# Fitting an antibody Fv to a MafI family immunity protein

The starting design was an antibody Fv set against a largely helical face of a MafI family immunity protein from Alteromonadales.

Target sequence: MSTTEKWKLISEELLAAYKLLPSDIKESDFGYSKEDFLHYLSVNELRLAMEELDGVMENNISPGVLFWEHMINAANLMNRPEHATKYERFKIAT

Starting design: VH: QVQLVQSGAEVKKPGSSVKVSCKASGGSIILHYISWVRQAPGQGLEYLGYILPIYDAQRYNQKFKGRVTITADKSTSTAYMELSSLRSEDTAVYYCARLGDSYLADDNRAYWGQGTMVTVSS VL: DVVMTQSPLSLPVTLGQPASISCRSSQSLVNELGETLLYWFQQRPGQSPRRLIYKASNRDSGVPDRFSGSGSGTDFTLKISRVEAEDVGVYYCMQSYTSILTFGQGTKLEIK

Backbone model:
């Protein structure tokens, strides 16, 4: 799989997770935002996009199992097992 | 072929507000970041913020402390920037622009509006 | 905030001679894919800016090949191989790594 094909798949998983966010999000204490997620995705910063998106949820009720499944898929495509393990725990706690 | 056409020059008193429009022709703004940049006479470029209309997502330069509001009307392909509590140092040419890439769009060419002179004087 | 620092701020050049403009960022502008999120704009007197170079080294359509961009990490250069009268204006570097974009101070290119 080419770098471009892998990038597209990761971006698709992260954007799918983004689309599952509720319309009213409590602000993050550390400045994570939906807008910064979109920006990092647009400038091809995959890790920062993924971390931004999970940070957006820090003060919010879980968006559901499907959100975390997309996050896990993205982490696995990025070969980031620590992130995938973290998101598995969030999925189970949902 | 895309053009960003801005509203005309404005003369304002301190403490008032101004709203500048930016209409796209020959293309849509919906999938693009639309940025606002200003330039005081004889000075450099200063970034105000952006909107990404498809998600109604906005970010603002903290320097303006909530004085700036950026919106878009997707049906007319028009972006707006409103600056409130005007001061004499806000006298500048205000530009709208497509500056950076959007992975949502197939066309990432850059365009700048013609600029809108806003003069703040008593 | 990413600070962009240009030098020189004023650049008098003889027609037909090369010109070189430096831009330095306060942090790396390289993304995970190895792209450098650095852009060069030209503003001719009385006109809106126009993009010359995107992602450090790529010329926009219609930009003469006498313009070239290069750089690594935090240090970037715009070069004009042979300055022409139409090149008079102010040149800005800009970064898009962060969501609030920032510009260098500008370099005023003049014919001496």
């Amino acid at each position: 799989m080419s770098t471009t094909e892998k990038w597209k798949l990761i971006s698709e998983e992260l954007l799918a997770a983004y689309k599952l966010l509720p319309s009213d999000i409590k602000e993050s204490d550390f400045g994570y935002s939906k807008e910064d997620f979109l920006h990092y995705l647009s400038v091809n910063e995959l890790r920062l996009a993924m971390e931004e998106l999970d940070g957006v949820m820090e003060n919010n009720i879980s968006p559901g199992v499907l959100f975390w499944e997309h996050m896990i898929n993205a982490a696995n495509l990025m070969n980031r097992p620590e992130h995938a393990t973290k998101y598995e725990r969030f999925k189970i706690a949902t | 072929q895309v053009q960003l056409v801005q509203s005309g020059a404005e003369v304002k008193k301190p403490g008032s507000s101004v709203k500048v429009s930016c209409k796209a022709s020959g293309g849509s703004i919906i999938l693009h970041y639309i940025s606002w940049v200003r330039q005081a006479p004889g000075q450099g470029l200063e970034y105000l913020g952006y909107i990404l209309p498809i998600y109604d997502a906005q970010r603002y330069n903290q320097k303006f402390k909530g004085r700036v509001t950026i919106t878009a009307d997707k049906s007319t392909s028009t972006a707006y920037m409103e600056l409130s509590s005007l001061r004499s140092e806000d006298t500048a040419v205000y530009y709208c622009a497509r500056l950076g890439d959007s992975y949502l769009a197939d066309d990432n060419r850059a365009y700048w509006g013609q600029g809108t002179m806003v003069t703040v004087s008593s | 905030d990413v600070v962009m620092t240009q030098s020189p701020l004023s650049l008098p050049v003889t027609l037909g001679q090369p010109a070189s403009i430096s831009c330095r960022s306060s942090q790396s502008l390289v993304n995970e894919l190895g792209e450098t999120l650095l852009y060069w704009f030209q503003q001719r007197p009385g006109q809106s800016p126009r993009r010359l170079i995107y992602k450090a080294s790529n010329r926009d359509s219609g930009v003469p090949d006498r313009f070239s961009g290069s750089g690594s990490g935090t240090d970037f250069t715009l070069k004009i191989s042979r300055v022409e009268a139409e090149d008079v204006g102010v040149y800005y570097c800009m970064q898009s790594y962060t969501s609030i974009l920032t510009f260098g101070q500008g370099t005023k290119l003049e014919i001496k």

All structures and binding effects here were computed, and none has been tested by experiment. Numbering is sequential along each chain. Binder residues carry a VH or VL prefix, and the rest belong to the target.

Both chains gathered around the target helix running from E35 to V43. VH Y33 hydrogen-bonded to S42 and the L38 backbone, VH Y55 lay against Y18 and L38, and VH R59 formed a salt bridge with D36. VL CDR3 held H39, while VL CDR1 reached W7 and the stretch from V43 to R47. Each step modified the best design so far, called the working design.

## Around H39 and S42

Step 1 combined VH Y33F/Q58I with VL Y97K. VH Y33 had bonded to L38 and S42, and VH Q58 had grazed E35. VL Y97 had hydrogen-bonded to H39 and E45 and leaned on L48. The variant was predicted to bind better and became the working design. VH F33 still touched S42, VL K97 kept only the backbone bond to H39, and VH Y103 shifted from L41 to S42, V43 and N44. Lysine may suit the neighborhood of acidic E45, but no replacement was tested alone.

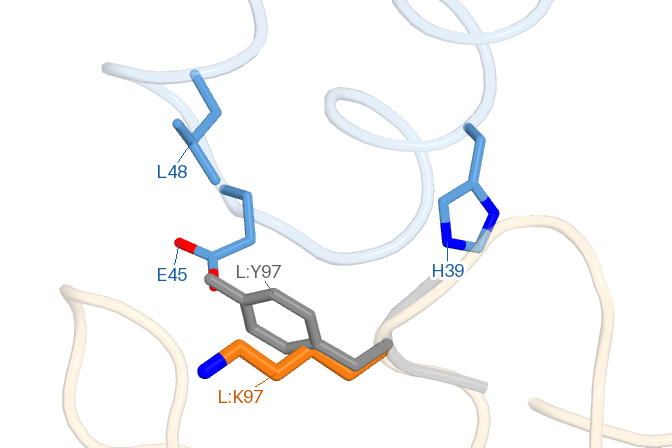
VL Y97K beside H39, E45 and L48, with the old side chain gray, the new one orange and target residues blue. Throughout, dashed lines are the polar contacts of just the one model drawn; the text counts only contacts that most of the models share.

Step 2 tried VH F33Q with VL N31H/T98H. VH F33 had rested on S42, VL N31 had bonded to the V43 backbone and touched E45, and VL T98 had brushed H39. The result scored far below the working design. It could not be placed reliably on the target, leaving no contacts to interpret.

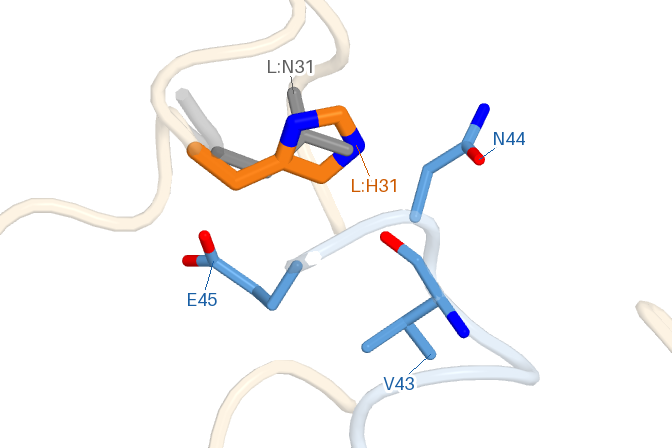
VL N31H near V43, N44 and E45, with the variant laid onto the earlier pose.

In step 3, VH F33Y/L104S and VL K97R changed the phenylalanine on S42, the leucine against L38, L41 and S42, and the lysine bonded to H39. Predicted binding was weaker. VH Y33 bonded to the L38 and H39 backbones, and VL R97 formed a salt bridge with E45, but VH S104 made no lasting contact. Lost hydrophobic packing may have outweighed the polar gains.

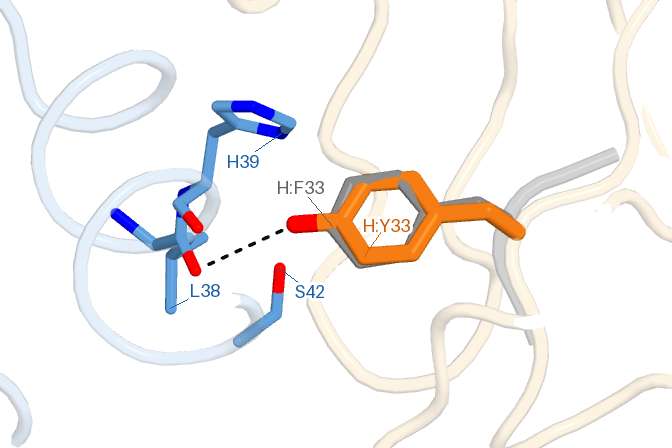
VH F33Y with L38, H39 and S42.

## VL CDR1 and the W7 edge

Step 4 made one replacement, VL L33V, where leucine had sat against W7 and N44. It was predicted to be advantageous and was carried forward. Valine touched the same residues, so the contacts do not explain the gain, though its shorter, less flexible side chain may fit more easily.

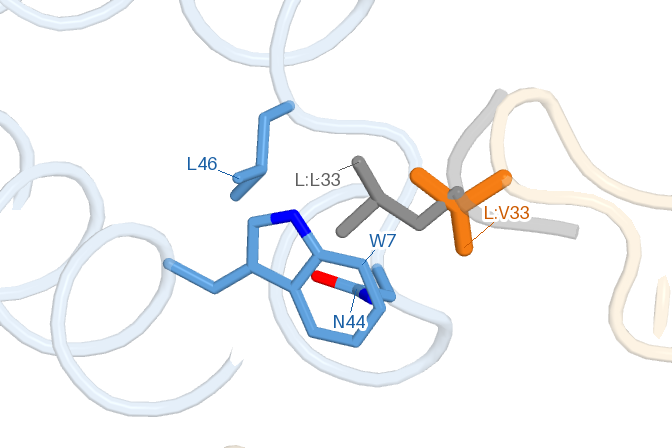
VL L33V beside W7, N44 and L46.

Step 5 introduced VL E32N/V33L/K97Y. VL E32 had bonded to E45 through its backbone and formed a salt bridge with R47, VL V33 had touched W7 and N44, and VL K97 had bonded to H39. The variant was predicted to bind much worse. VL Y97 regained E45 and L48, but VL N32 lost R47. That loss, the two reversions or both could be responsible.

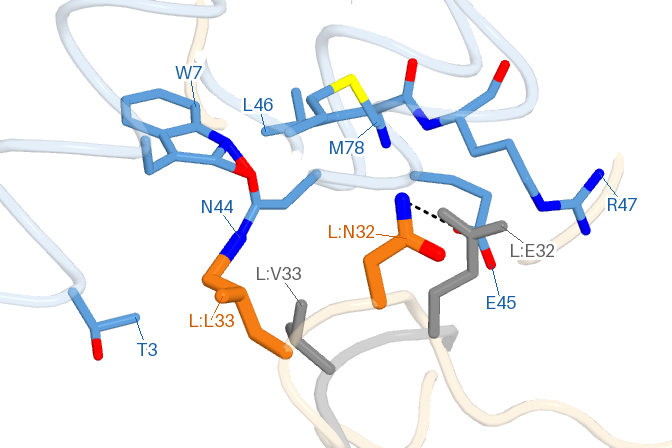
VL E32N/V33L among W7, N44, E45, L46 and R47.

## VH CDR3 and the central helix

Step 6 joined VH Y103D to VL V33Y/S96Q. VH Y103 had covered S42, V43 and N44, VL V33 had met W7 and N44, and VL S96 had skimmed H39 and V43. This scored far below the working design. With no dependable pose, the cause remained unclear.

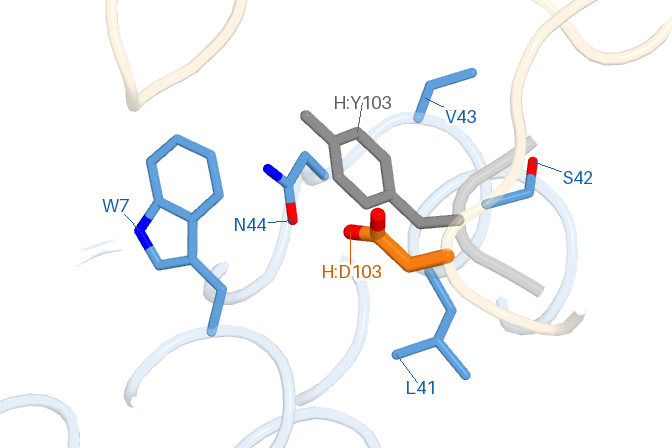
VH Y103D near L41, S42, V43 and N44.

Step 7 was VH F33K/A57N/L104M. The phenylalanine had touched S42, the alanine had just reached E35 and L38, and the leucine had nestled among L15, L38, L41 and S42. The set was predicted to be very damaging. VH N57 settled against E35 and L38, but VH K33 only grazed H39 and VH M104 kept only S42. Poorer cover of the target's leucines probably contributed.

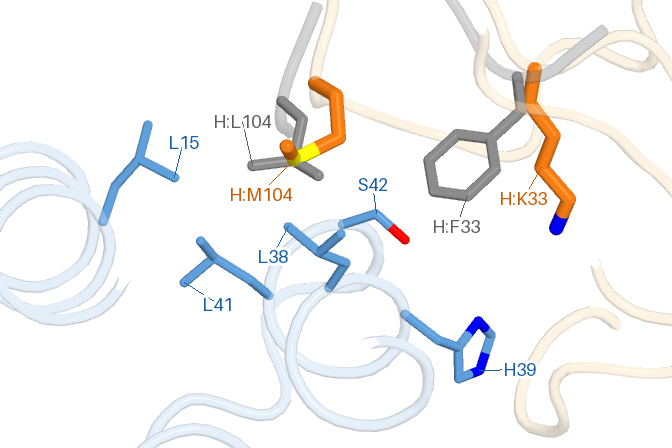
VH F33K/L104M with L15, L38, H39, L41 and S42.

## Small polar residues in VL

Step 8 tested VL T36N, at a position without persistent target contact. It was predicted to be tolerated, scoring about level with the working design, and was not kept. The asparagine made no lasting contact either. VL E32 gained contact with L46 and lost its R47 salt bridge, suggesting that this bridge was dispensable.

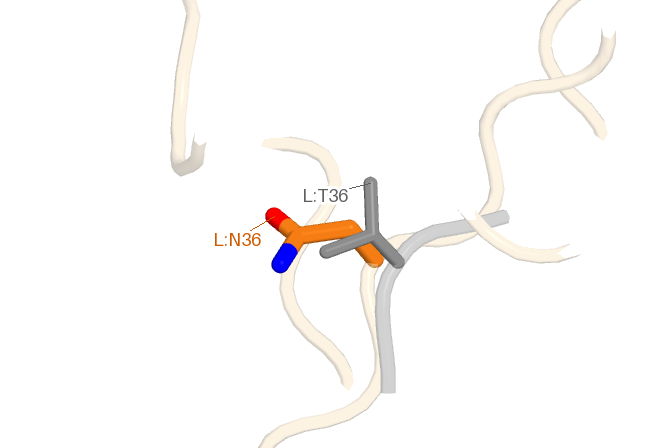
VL T36N, with no target residue close enough to draw.

Step 9 tested VL S99Q, replacing a serine that lay against H39. The variant was predicted to bind far more weakly. Glutamine kept H39 and added packing and a hydrogen bond with D36. The R47 salt bridge disappeared, but it had done so harmlessly in step 8. The contacts explain little here; perhaps the longer side chain was hard to accommodate.

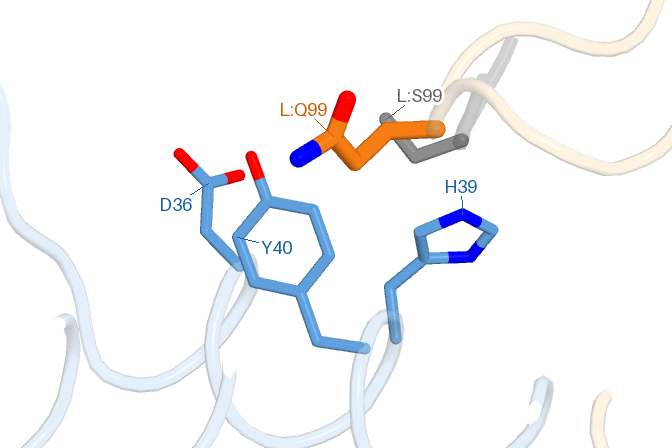
VL S99Q beside D36, H39 and Y40.

## The leucine patch and its surroundings

Step 10 paired VH L31K/Y103P with VL V33T. VH L31 had lacked a stable partner, VH Y103 had spanned S42 to N44, and VL V33 had touched W7 and N44. The combination scored below the working design. VH K31 stayed unengaged and VL T33 kept valine's partners. VH P103 met L41 and S42, while VH L104 withdrew from both and from L38, a possible source of the penalty.

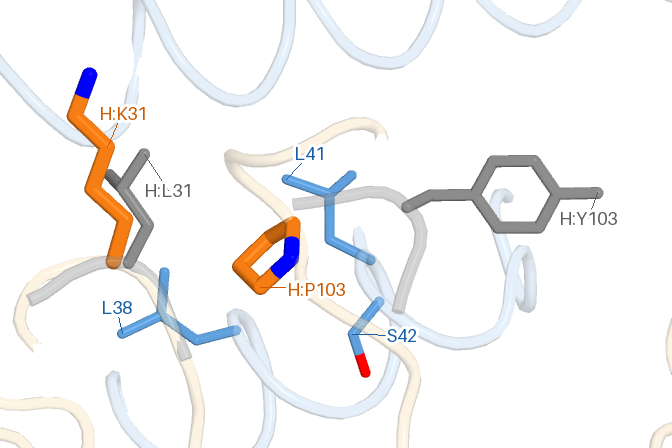
VH L31K/Y103P with L38, L41 and S42, the old binder laid onto the new pose.

Step 11 brought together VH Y55P/I58N and VL E32R. The tyrosine had rested on Y18 and L38, the isoleucine had brushed E35, and the glutamate had held E45 and R47. Predicted binding was much worse. The pose changed, both new VH residues lost touch with the target, and VL R32 formed salt bridges with D36 and E52. The reversed charge may have favored a different, acidic patch.

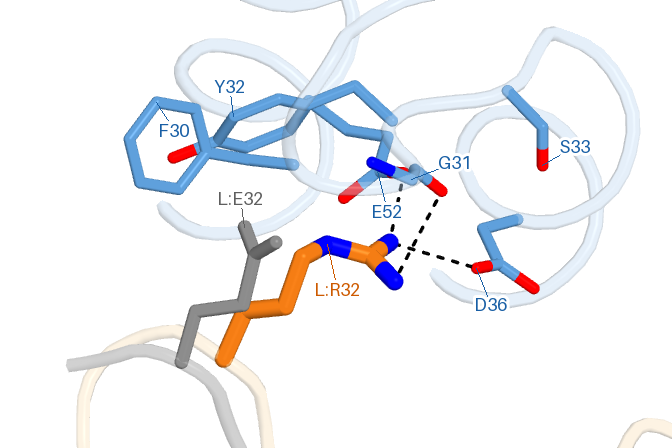
VL E32R near F30, G31, Y32, D36 and E52, the old binder laid onto the new pose.

In step 12, VH S102N/L104S accompanied VL V33L. VH S102 had skimmed S42, VH L104 had occupied the leucine patch, and VL V33 had met W7 and N44. This variant scored far lower. Neither new VH residue held the target, while VL L33 kept the same neighbors. Lost packing, as in step 3, and the reversal of step 4 plausibly both mattered.

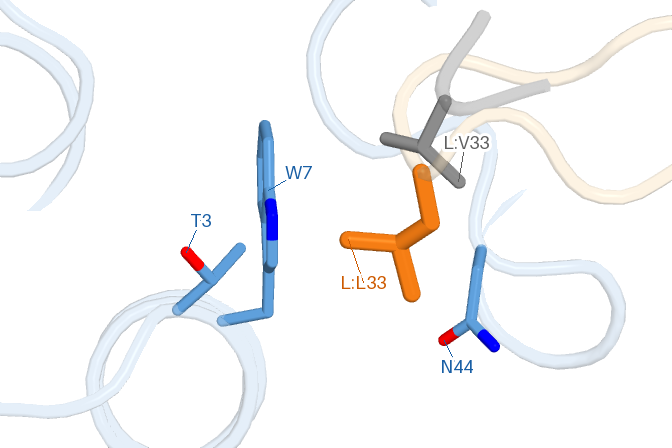
VL V33L with T3, W7 and N44.

Step 13 made the single replacement VH A57I, where alanine had lightly touched E35 and L38. It was predicted to be severely damaging. No trustworthy pose emerged, so crowding by the larger, branched side chain is only a guess.

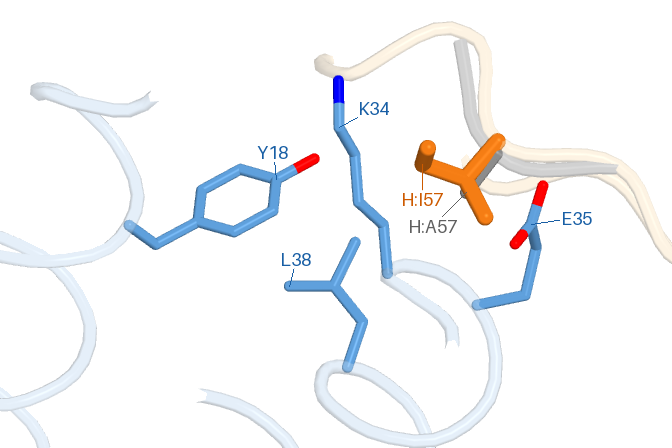
VH A57I near Y18, K34, E35 and L38.

Step 14 applied VH F33Y/Y55E/Y103P. VH F33 had touched S42, VH Y55 had lain on Y18 and L38, and VH Y103 had covered S42 to N44. The variant was predicted to bind more tightly and became the working design. VH Y33 bonded to the L38 and H39 backbones. VH E55 kept tyrosine's partners and added a hydrogen bond to Y18, while VH P103 took over L38, L41 and S42 from VH L104. Both VH Y33 and VH P103 had appeared in lower-scoring variants, so the gain may reflect the glutamate or the combination.

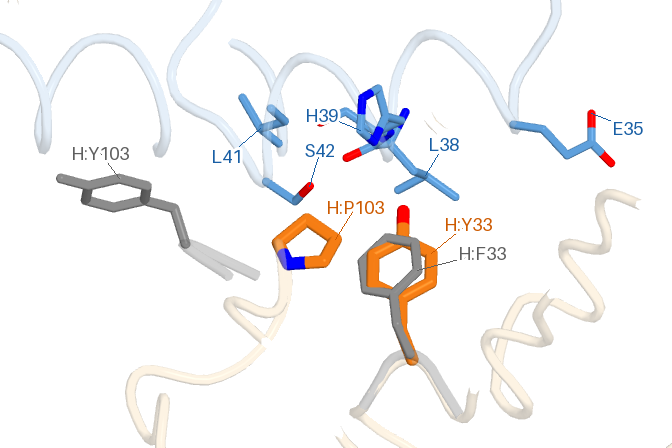
VH F33Y/Y103P with L38, H39, L41 and S42, the old binder laid onto the new pose.

## The CDR3 loops at H39

Step 15 combined VH D101R with VL S96M/K97S. VH D101 had grazed S42, VL S96 had brushed H39 and V43, and VL K97 had bonded to H39. The result scored far below the new working design. All three new residues hydrogen-bonded to H39, but VH P103 lost L38 and L41. Added bulk may have lifted VH CDR3 off those leucines.

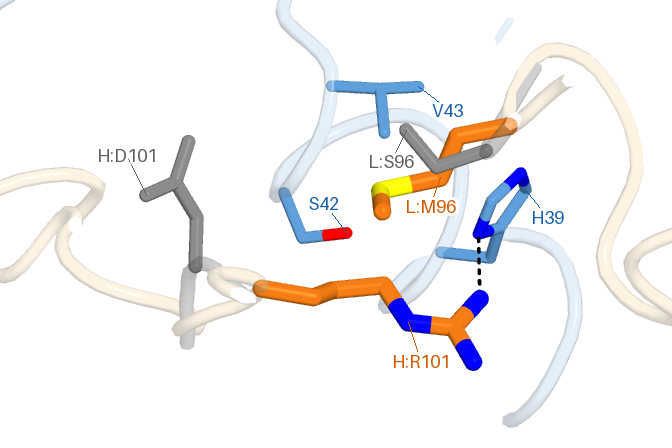
VH D101R and VL S96M around H39, S42 and V43.

## The flanks at Y18 and E45

Step 16 tried VH E55Y/I58T with VL K97R. The glutamate had engaged Y18 and L38, the isoleucine had just reached E35, and the lysine had bonded to H39. Binding was predicted to be much weaker. VL R97 gained a salt bridge with E45 and VH T58 still grazed E35. However, the Y18 hydrogen bond vanished and VH P103 lost L38, either of which may have been costly.

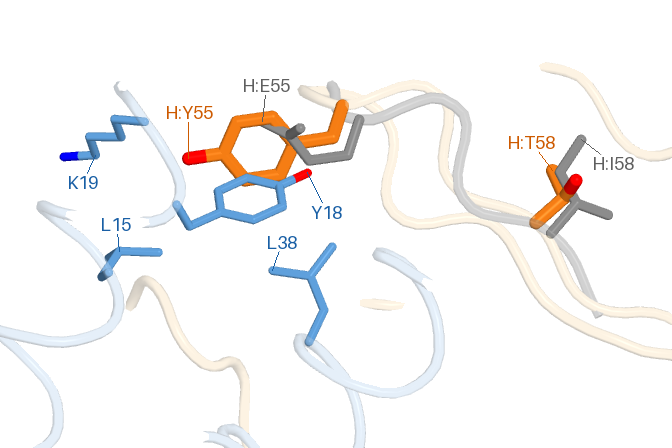
VH E55Y/I58T near L15, Y18, K19 and L38.

Step 17 joined VH E55Y/P103Y to VL E32D. VH E55 had bonded to Y18, VH P103 had covered L38, L41 and S42, and VL E32 had held E45 through R47. The variant was predicted to bind far worse. VH Y55 lacked the Y18 bond, VH Y103 turned to S42 and N44, and the shorter VL D32 paired with R80 but lost L46. Sharing a reversion with step 16 points toward the value of VH E55 without isolating it.

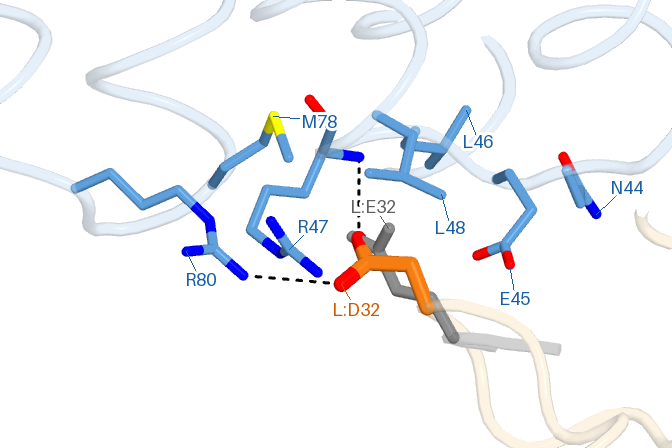
VL E32D among E45, L46, R47 and R80.

## The whole interface

The best design came from step 14 and scored far above the start. It carried VH Y55E/Q58I/Y103P and VL L33V/Y97K, and its interface was modeled with confidence.

Final design: VH: QVQLVQSGAEVKKPGSSVKVSCKASGGSIILHYISWVRQAPGQGLEYLGYILPIEDAIRYNQKFKGRVTITADKSTSTAYMELSSLRSEDTAVYYCARLGDSPLADDNRAYWGQGTMVTVSS VL: DVVMTQSPLSLPVTLGQPASISCRSSQSLVNEVGETLLYWFQQRPGQSPRRLIYKASNRDSGVPDRFSGSGSGTDFTLKISRVEAEDVGVYYCMQSKTSILTFGQGTKLEIK

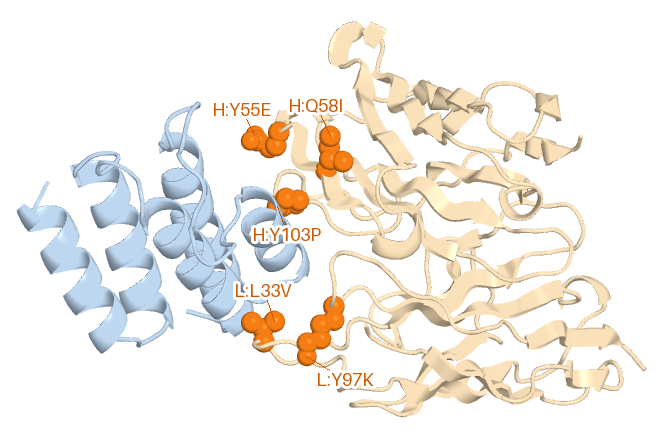
The final complex, with the target pale blue, the binder pale orange and side chains that differ from the start as orange spheres.

The predictions favor nonpolar cover for the target's leucines, with VH P103 on L38 and L41 and VH L104 on L15. Around that patch, they favor polar partners: VH E55 for Y18, VH Y33 for the helix backbone, and the unvaried VH R59 for S33 and acidic D36. In VL, the preferred arrangement has VL N31 and VL E32 bonding along the backbone from V43 to R47, compact VL V33 against W7, and VL K97 and small VL S99 offering their backbones to H39. Most of these preferences rest on combined replacements.

The clearest things to avoid are leucine at VL 33, isoleucine at VH 57 and glutamine at VL 99, each of which scored below a smaller residue in a direct comparison. Variants with serine at VH 104, arginine at VL 97 or a replacement for VL E32 also scored lower. An extra hydrogen bond or salt bridge did not reliably improve predicted binding, especially when packing on the leucines was lost.